Our target is ScpB, a subunit of the bacterial SMC-Scp complex.

Here is its sequence: MQESSQETSNDTVARPEELRLLEALLFASTEPLDEASLAKRMPDGVDIKVALAQLQADYAMRGVNLVKVANKWTFRTAG

And here is the starting binder: SEEEEEEIFSAFTLYLSPRFLKKLIEVRKIVEEMEDKGSSPEDVFDFYRRKMRKIIIEAIKEELQN

This is the structural model for those sequences.
């Protein structure tokens, strides 16, 4: 039984470790990736939509942003 | 080759190895320093991409070739 801290309450949040992996995947990829493709490469139990939203917010005020275009996600420079 | 790299990326699932994670965190710290020093967004993006690709590919090859 995986009785880890399942903070599945009102605010499901991605773990910092999961954000680092998602960040690395998106920067390393040569093409924008949809959520299904990202989820396949992430550990079990990651809520990909939550992780993407948190990562996007983390980069919102920086010169490199996480963006969603045609239901696919990629990093690009602001401007 | 590009085809080989794409097959590598297609065949892996990331995991939370402490050693792998530590490398990711260290790169993030370097990037934050680059930003603090006024590096352009393009330089930051290029650095991140190069380092993340290198780290991920190296980690995947170690897991697949052991």
């Amino acid at each position: 039984m995986q009785e880890s801290s399942q903070e599945t309450s009102n605010d499901t949040v991605a773990r910092p470790e999961e954000l680092r992996l998602l960040e690395a995947l998106l920067f390393a990829s040569t093409e924008p990736l949809d959520e299904a493709s990202l989820a396949k490469r992430m550990p079990d139990g990651v809520d990909i939509k939550v992780a993407l939203a948190q990562l996007q917010a983390d980069y919102a005020m920086r010169g490199v942003n996480l963006v969603k275009v045609a239901n696919k996600w990629t990093f690009r420079t602001a401007g | 080759s590009e085809e080989e790299e794409e097959e590598i990326f297609s065949a892996f699932t990331l995991y939370l190895s402490p050693r792998f994670l530590k490398k990711l965190i260290e790169v993030r710290k370097i990037v934050e320093e680059m930003e603090d020093k006024g590096s352009s967004p393009e330089d930051v993006f290029d650095f991140y991409r190069r380092k993340m690709r290198k780290i991920i590919i190296e980690a995947i090859k170690e897991e697949l070739q052991n």

Nothing is measured here: every structure and every effect on binding is a model's prediction.

## Round 1: positions 14 and 28

We begin by giving the binder glutamate in place of Leu14 and phenylalanine in place of Arg28. Leu14, in a loop, has no steady partner. Arg28, on helix 2, forms salt bridges with the target's Glu23 and Asp58, close to its positive Arg20 and Arg62.

The pair is predicted to be strongly deleterious, so the starting design remains our baseline, the best so far. The variant cannot be placed reliably on the target. Phenylalanine cannot form salt bridges, which may be part of the cost.

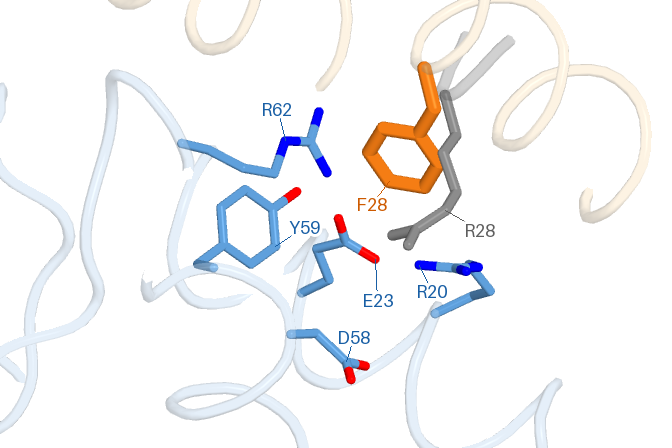
Phenylalanine in place of Arg28, with the old side chain gray, the new one orange, and target residues, including Glu23 and Asp58, blue. Throughout, dashed lines are the polar contacts of just the one model drawn; only those that persist from model to model count as bonds in the text.

## Round 2: positions 45 and 49

On helix 3, we try asparagine in place of Phe45 and lysine in place of Arg49. Phe45 nestles among the target's Phe27, Val64 and Phe75, while Arg49 rests against its Thr30.

This too is predicted to be strongly deleterious, and the baseline stands. No dependable bound arrangement emerges. Lysine preserves the charge, so the likelier culprit is a small, polar asparagine facing a hydrophobic patch.

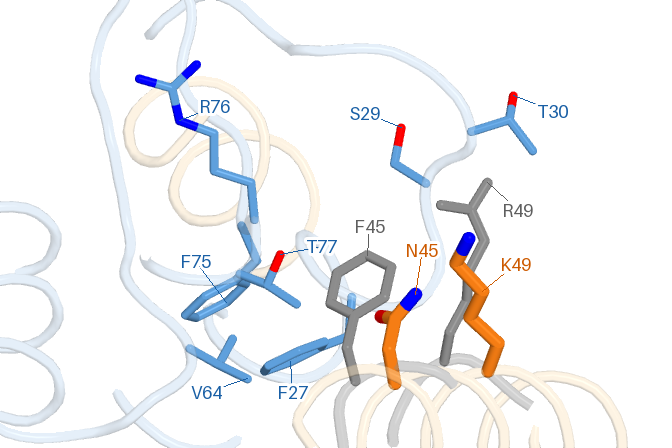
Asparagine in place of Phe45 and lysine in place of Arg49, overlaid on the earlier pose near target Phe27, Thr30 and Val64.

## Round 3: positions 14 and 53

Next come phenylalanine in place of Leu14 and leucine in place of Arg53. Leu14 is still unengaged, while Arg53, on helix 3, touches the target's Ala28 and hydrogen-bonds to its backbone.

We keep neither, as the combination is predicted to be deleterious. Phe14 gains packing and a backbone hydrogen bond with target Arg41, but the binder's Phe12 and Thr13 lose their contacts. Leu53 still touches Ala28, without the hydrogen bond. Those losses apparently outweigh the gain.

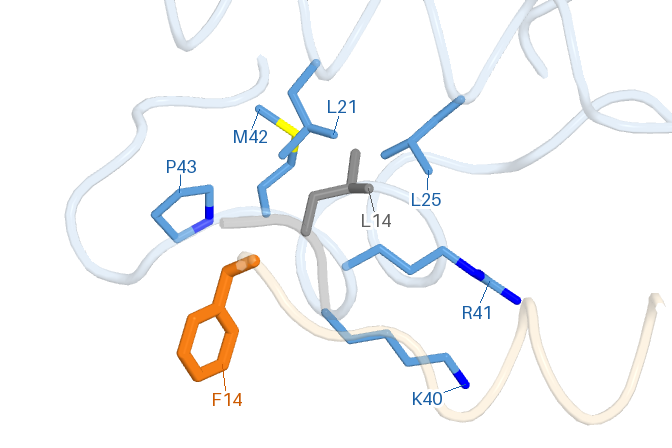
Phenylalanine in place of Leu14, near target Leu21, Leu25 and Arg41.

## Round 4: positions 14 and 45

Now take glutamate in place of Leu14, which lacks a steady contact, and glutamate in place of Phe45, which covers the target's Phe27, Val64 and Phe75.

The result is predicted to be strongly deleterious, and we discard it. Glu14 finds no partner, and Glu45 rests only on target Thr77. Leaving the hydrophobic patch uncovered probably hurts, even though the binder's Arg49 gains hydrogen bonds to the target's backbone.

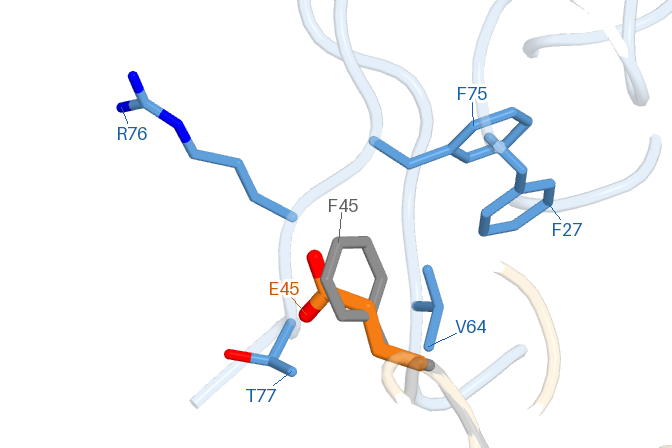
Glutamate in place of Phe45, with target Phe27, Val64, Phe75 and Thr77.

## Round 5: positions 9 and 10

Helix 1 receives isoleucine in place of Phe9 and glutamate in place of Ser10. Phe9 leans on the target's Ala28 and hydrogen-bonds through its backbone to target Arg41, which Ser10 just grazes.

These edits are predicted to be neutral and are not kept. Ile9 makes only faint contact, while the backbone of Glu10 now bonds to Arg41. Moving that bond along by one residue may leave the balance much as it was.

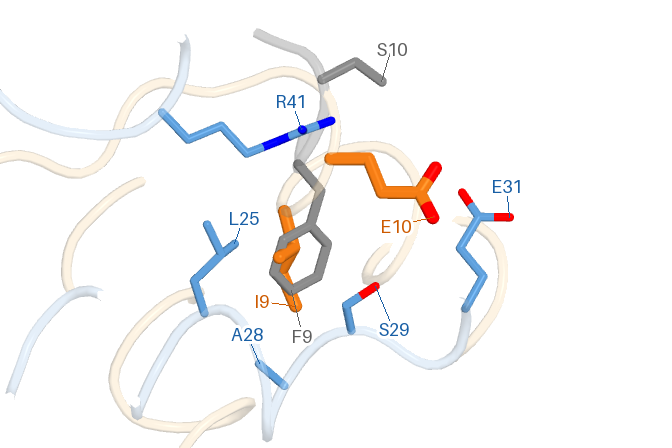
Isoleucine in place of Phe9 and glutamate in place of Ser10, near target Leu25, Ala28 and Arg41.

## Round 6: positions 15 and 44

What about methionine in place of Tyr15 and leucine in place of Val44? The loop's Tyr15 has no lasting target contact, and Val44, on helix 3, only brushes the target's Val64.

Together they are predicted to be deleterious, so the baseline holds. Met15 skims the target's Leu21 and Ala24, Leu44 has no steady partner, and the binder's Leu21 slips off target Arg20. These small shifts don't clearly explain the result.

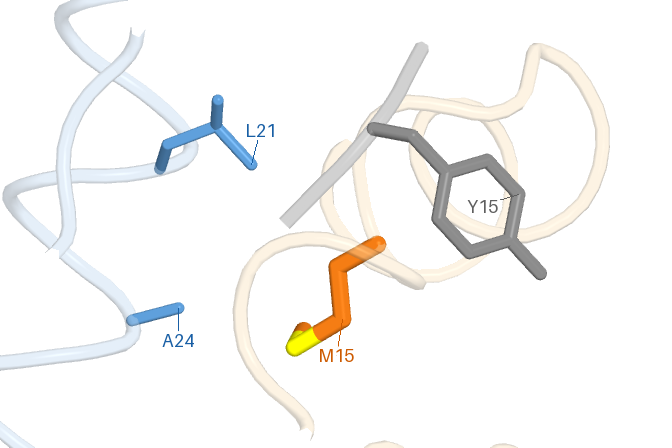
Methionine in place of Tyr15 near target Leu21 and Ala24, with the old binder overlaid on the new pose.

## Round 7: positions 6 and 13

Here we have aspartate in place of Glu6 and lysine in place of Thr13. Glu6, on helix 1, makes no steady contact, and the loop's Thr13 lies against the target's Arg41.

This pair is predicted to be beneficial, and both edits enter the baseline. Lys13 runs along the target's Arg41 and Met42 and forms a salt bridge with its Asp44, while Asp6 grazes its Thr30. Lysine's reach and charge are the likely explanation, though neither edit is tested alone.

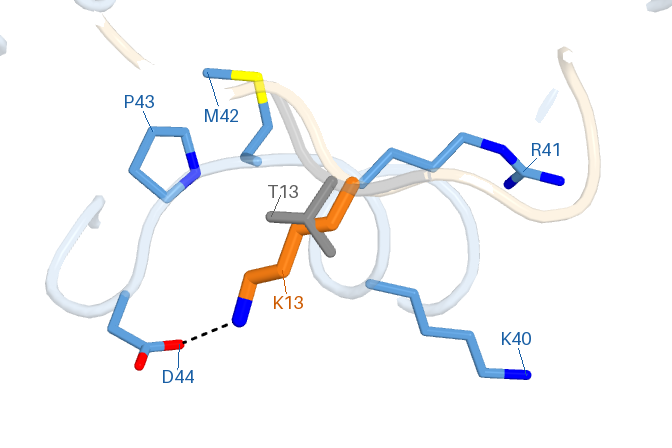
Lysine in place of Thr13, with target Arg41, Met42 and Asp44.

## Round 8: positions 28 and 49

We next try histidine in place of Arg28 and alanine in place of Arg49. In this baseline, Arg28 lies along the target's Arg20 and pairs with its Glu23, and Arg49 rests on its Phe27.

The variant is predicted to be deleterious and is dropped. His28 still meets Arg20 but offers Glu23 only a hydrogen bond, and Ala49 hardly reaches Phe27. Both the lost salt bridge and the thinner packing could contribute.

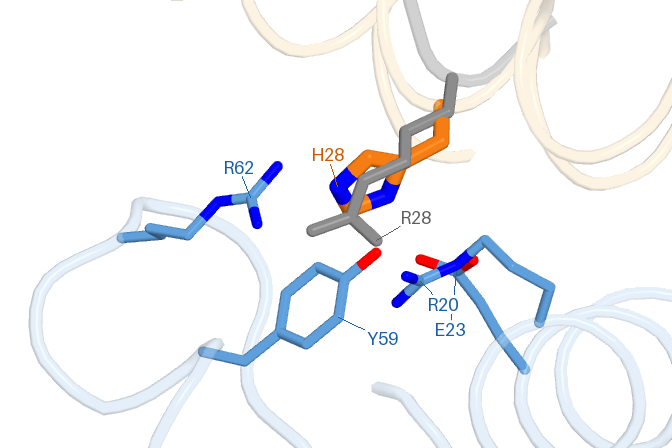
Histidine in place of Arg28, near target Arg20 and Glu23.

## Round 9: positions 21 and 24

On the binder's helix 2, consider methionine in place of Leu21 and lysine in place of Leu24. The first leucine touches the target's Glu17 and Arg20, and the second sits among its Arg20, Leu21 and Ala24.

The effect is predicted to be strongly deleterious, so we keep the baseline. There is no trustworthy complex to inspect. Plausibly, lysine puts a charge into a hydrophobic contact, right beside the target's positive Arg20.

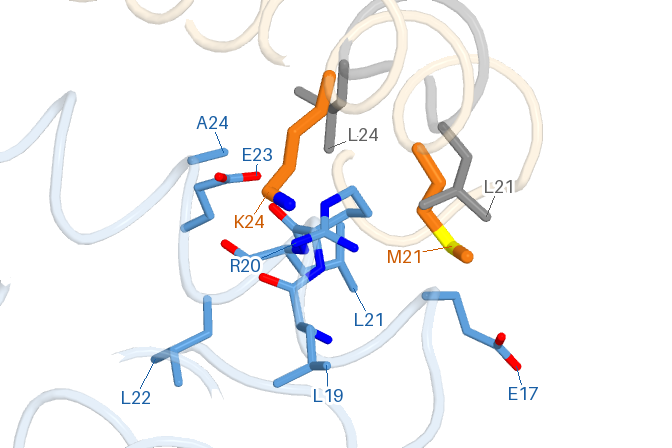
Methionine in place of Leu21 and lysine in place of Leu24, overlaid on the earlier pose near target Glu17, Arg20, Leu21 and Ala24.

## Round 10: positions 9 and 35

This round puts arginine in place of Phe9 and arginine in place of Glu35. Phe9 now covers the target's Leu25, Ala28 and Ser29, and Glu35, on helix 2, forms a salt bridge with its Arg62.

The two arginines are predicted to be strongly deleterious as a pair, and neither stays. Arg9 gains a salt bridge with target Glu31 but gives up the ring's packing. Arg35 bonds to the backbone of Arg62, yet probably turns charge attraction into repulsion.

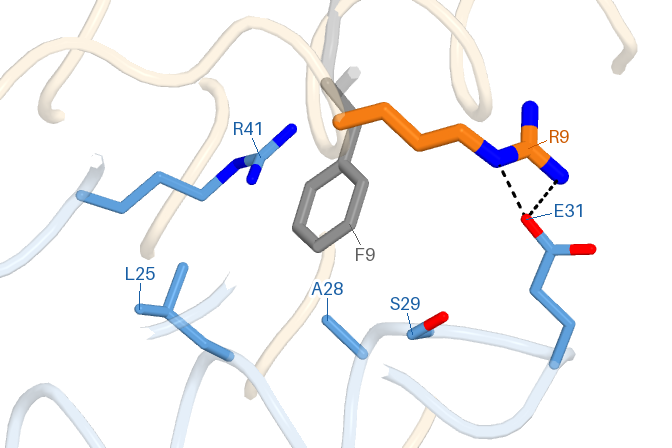
Arginine in place of Phe9, with target Leu25, Ala28, Glu31 and Arg41.

## Round 11: positions 13 and 21

Now for arginine in place of Lys13 and valine in place of Leu21. Lys13 stretches past the target's Arg41 and Met42 to its Asp44, and the binder's Leu21 meets target Glu17 and Arg20.

The exchange is predicted to be neutral, leaving the baseline unchanged. Arg13 preserves the salt bridge. Val21 reaches only Glu17, but the binder's Ile25 settles against Arg20, which may compensate.

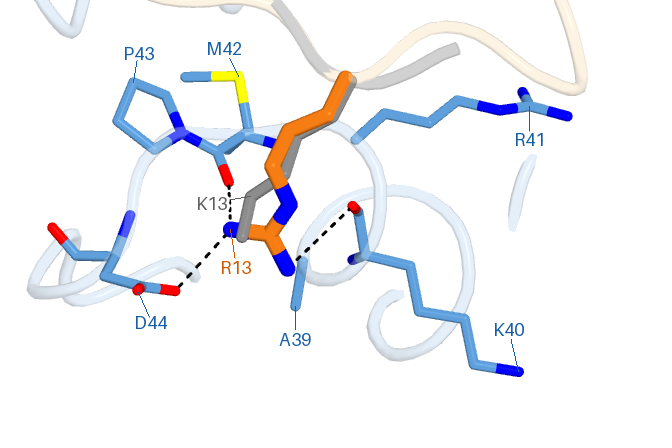
Arginine in place of Lys13, near target Arg41, Met42 and Asp44.

## Round 12: positions 35 and 53

Next are aspartate in place of Glu35, the partner of target Arg62, and tyrosine in place of Arg53, which bonds to the backbone of target Ala28.

This combination is predicted to be strongly deleterious, and we set it aside. Asp35 scarcely reaches Arg62, and Tyr53 touches Ala28 without the hydrogen bond. Aspartate has the same charge as glutamate but is one carbon shorter, so length seems to matter here.

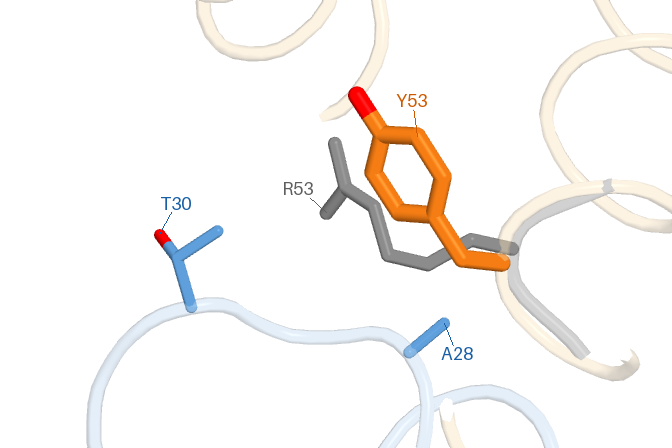
Tyrosine in place of Arg53, with target Ala28 and Thr30.

## Round 13: positions 21 and 25

Back on helix 2, we try serine in place of Leu21 and arginine in place of Ile25. The leucine rests on the target's Glu17 and Arg20, while the isoleucine only brushes that arginine.

Predicted to be strongly deleterious, this pair is left behind. Neither new residue holds a steady contact, and the binder's Leu24 loses touch with the target's Leu21. Serine is probably too small and polar to support the packing, and no neighbour fills in.

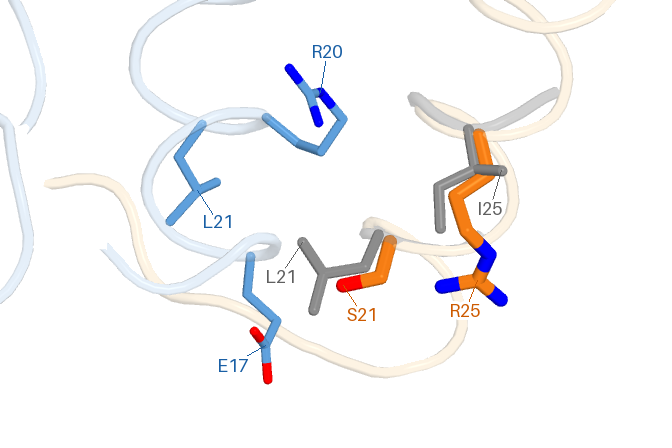
Serine in place of Leu21 and arginine in place of Ile25, near target Glu17, Arg20 and Leu21.

## Round 14: positions 14 and 48

Consider tyrosine in place of Leu14 and phenylalanine in place of Tyr48. In this baseline, Leu14 touches the target's Leu21 and shares a backbone hydrogen bond with its Arg41. Tyr48, on helix 3, lies against target Phe27 and hydrogen-bonds to target Glu23 and Tyr59.

The edits are predicted to be deleterious and go no further. Tyr14 disengages, and Phe48 contacts Glu23 and Phe27 without hydrogen bonds. The loop's lost backbone pairing may be responsible, but we can't separate the two edits.

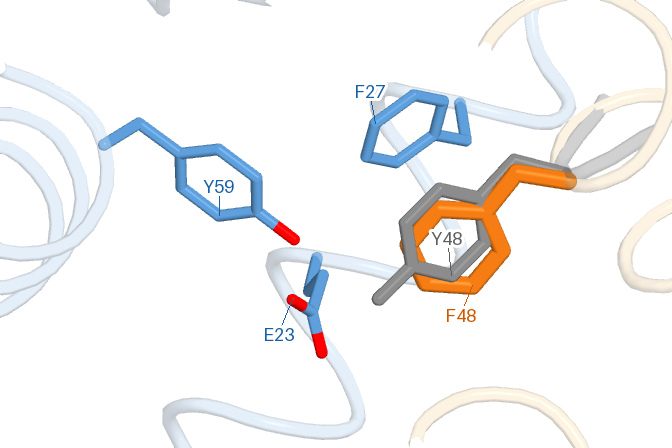
Phenylalanine in place of Tyr48, with target Glu23, Phe27 and Tyr59.

## Round 15: positions 45 and 48

Helix 3 now gets leucine in place of Phe45 and histidine in place of Tyr48. Both old rings touch the target's Phe27. Phe45 also meets its Val64 and Phe75, and Tyr48 bonds to its Glu23 and Tyr59.

This variant is predicted to be beneficial and becomes the baseline. Leu45 keeps Phe27 and Val64 and adds target Arg76 and Thr77, while the binder's Arg49 bonds to the backbone of Phe75. His48 retains only Phe27, so tyrosine's hydrogen bonds appear dispensable. Smaller side chains may let the helix settle more comfortably, though neither edit can claim that alone.

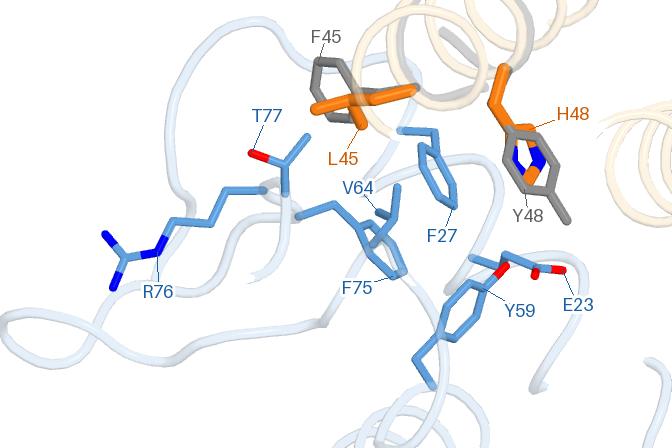
Leucine in place of Phe45 and histidine in place of Tyr48, near target Phe27, Val64, Phe75 and Thr77.

## Round 16: positions 24 and 59

We turn to isoleucine in place of Leu24 and histidine in place of Ala59. Leu24 sits among the target's Arg20, Leu21 and Ala24, and Ala59, on helix 3, has no regular partner.

The outcome is predicted to be neutral, so the baseline stays. Ile24 keeps target Arg20 and Ala24 while losing target Leu21, and His59 remains unengaged. A similarly sized hydrophobic side chain seems tolerable at position 24.

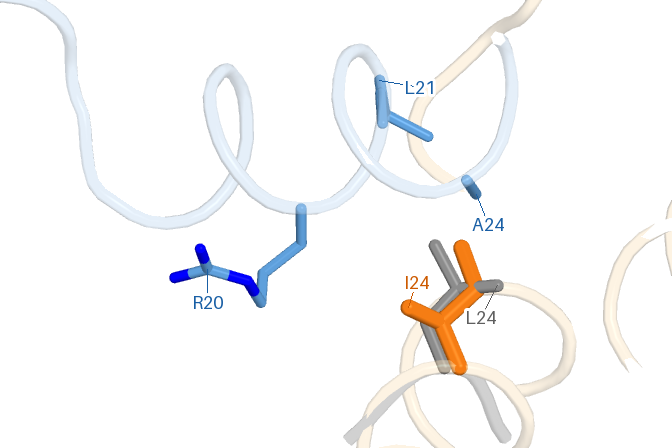
Isoleucine in place of Leu24, with target Arg20, Leu21 and Ala24.

## Round 17: positions 21 and 28

Here the binder takes arginine in place of Leu21 and tryptophan in place of Arg28. Both old residues lean on the target's Arg20. The leucine also touches its Glu17, and the arginine pairs with its Glu23.

These edits are predicted to be strongly deleterious and are not adopted. Arg21 finds no steady partner, and the binder's Leu24 parts from the target's Leu21. Trp28 packs and hydrogen-bonds with Glu23 but has no charge. Looser packing and the missing salt bridge probably both count.

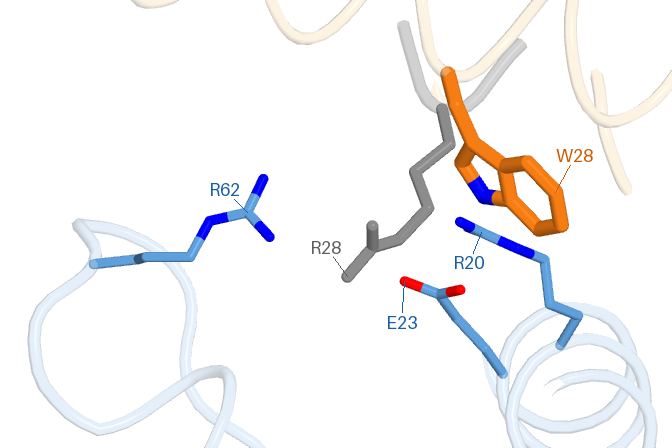
Tryptophan in place of Arg28, near target Arg20, Glu23 and Arg62.

## What the predictions favor

The best design overall comes from round 15: SEEEEDEIFSAFKLYLSPRFLKKLIEVRKIVEEMEDKGSSPEDVLDFHRRKMRKIIIEAIKEELQN

It carries aspartate in place of Glu6, lysine in place of Thr13, leucine in place of Phe45 and histidine in place of Tyr48. Together, these are predicted to be strongly beneficial relative to the start.

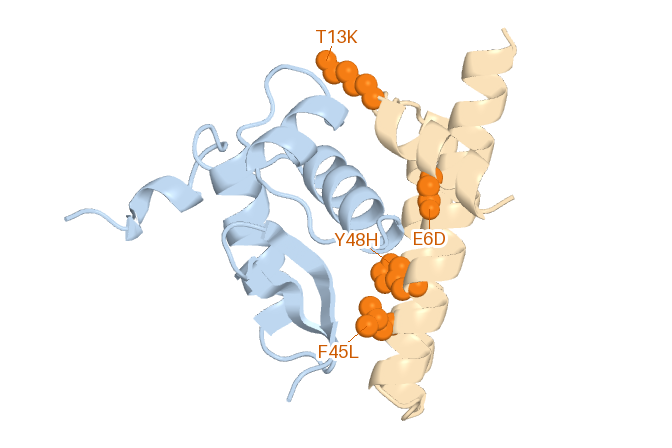
The whole final complex, with the target pale blue, the binder pale orange, and side chains that differ from the start as orange spheres.

So what does ScpB want? Since the edits come in pairs, each preference is an inference. Near the start of the binder, the predictions favor hydrophobic residues at positions 9 and 14, with leucine at the latter, and a long positive side chain at 13 to reach target Asp44.

On helix 2, they favor aliphatic residues at 21 and 24 against the target's helix around Arg20, arginine at 28 for its Glu23, and glutamate at 35 for its Arg62. On helix 3, they favor leucine at 45 with histidine at 48 on the patch around target Phe27, and arginines at 49 and 53 to bond to the target's backbone. The binder's Met52 and Ile56 cover target Ala24, though neither is varied.

The predictions argue against small polar or charged residues at 21 and 45, a positive charge at 24, an uncharged ring at 28, and shortening or reversing the charged side chain at 35.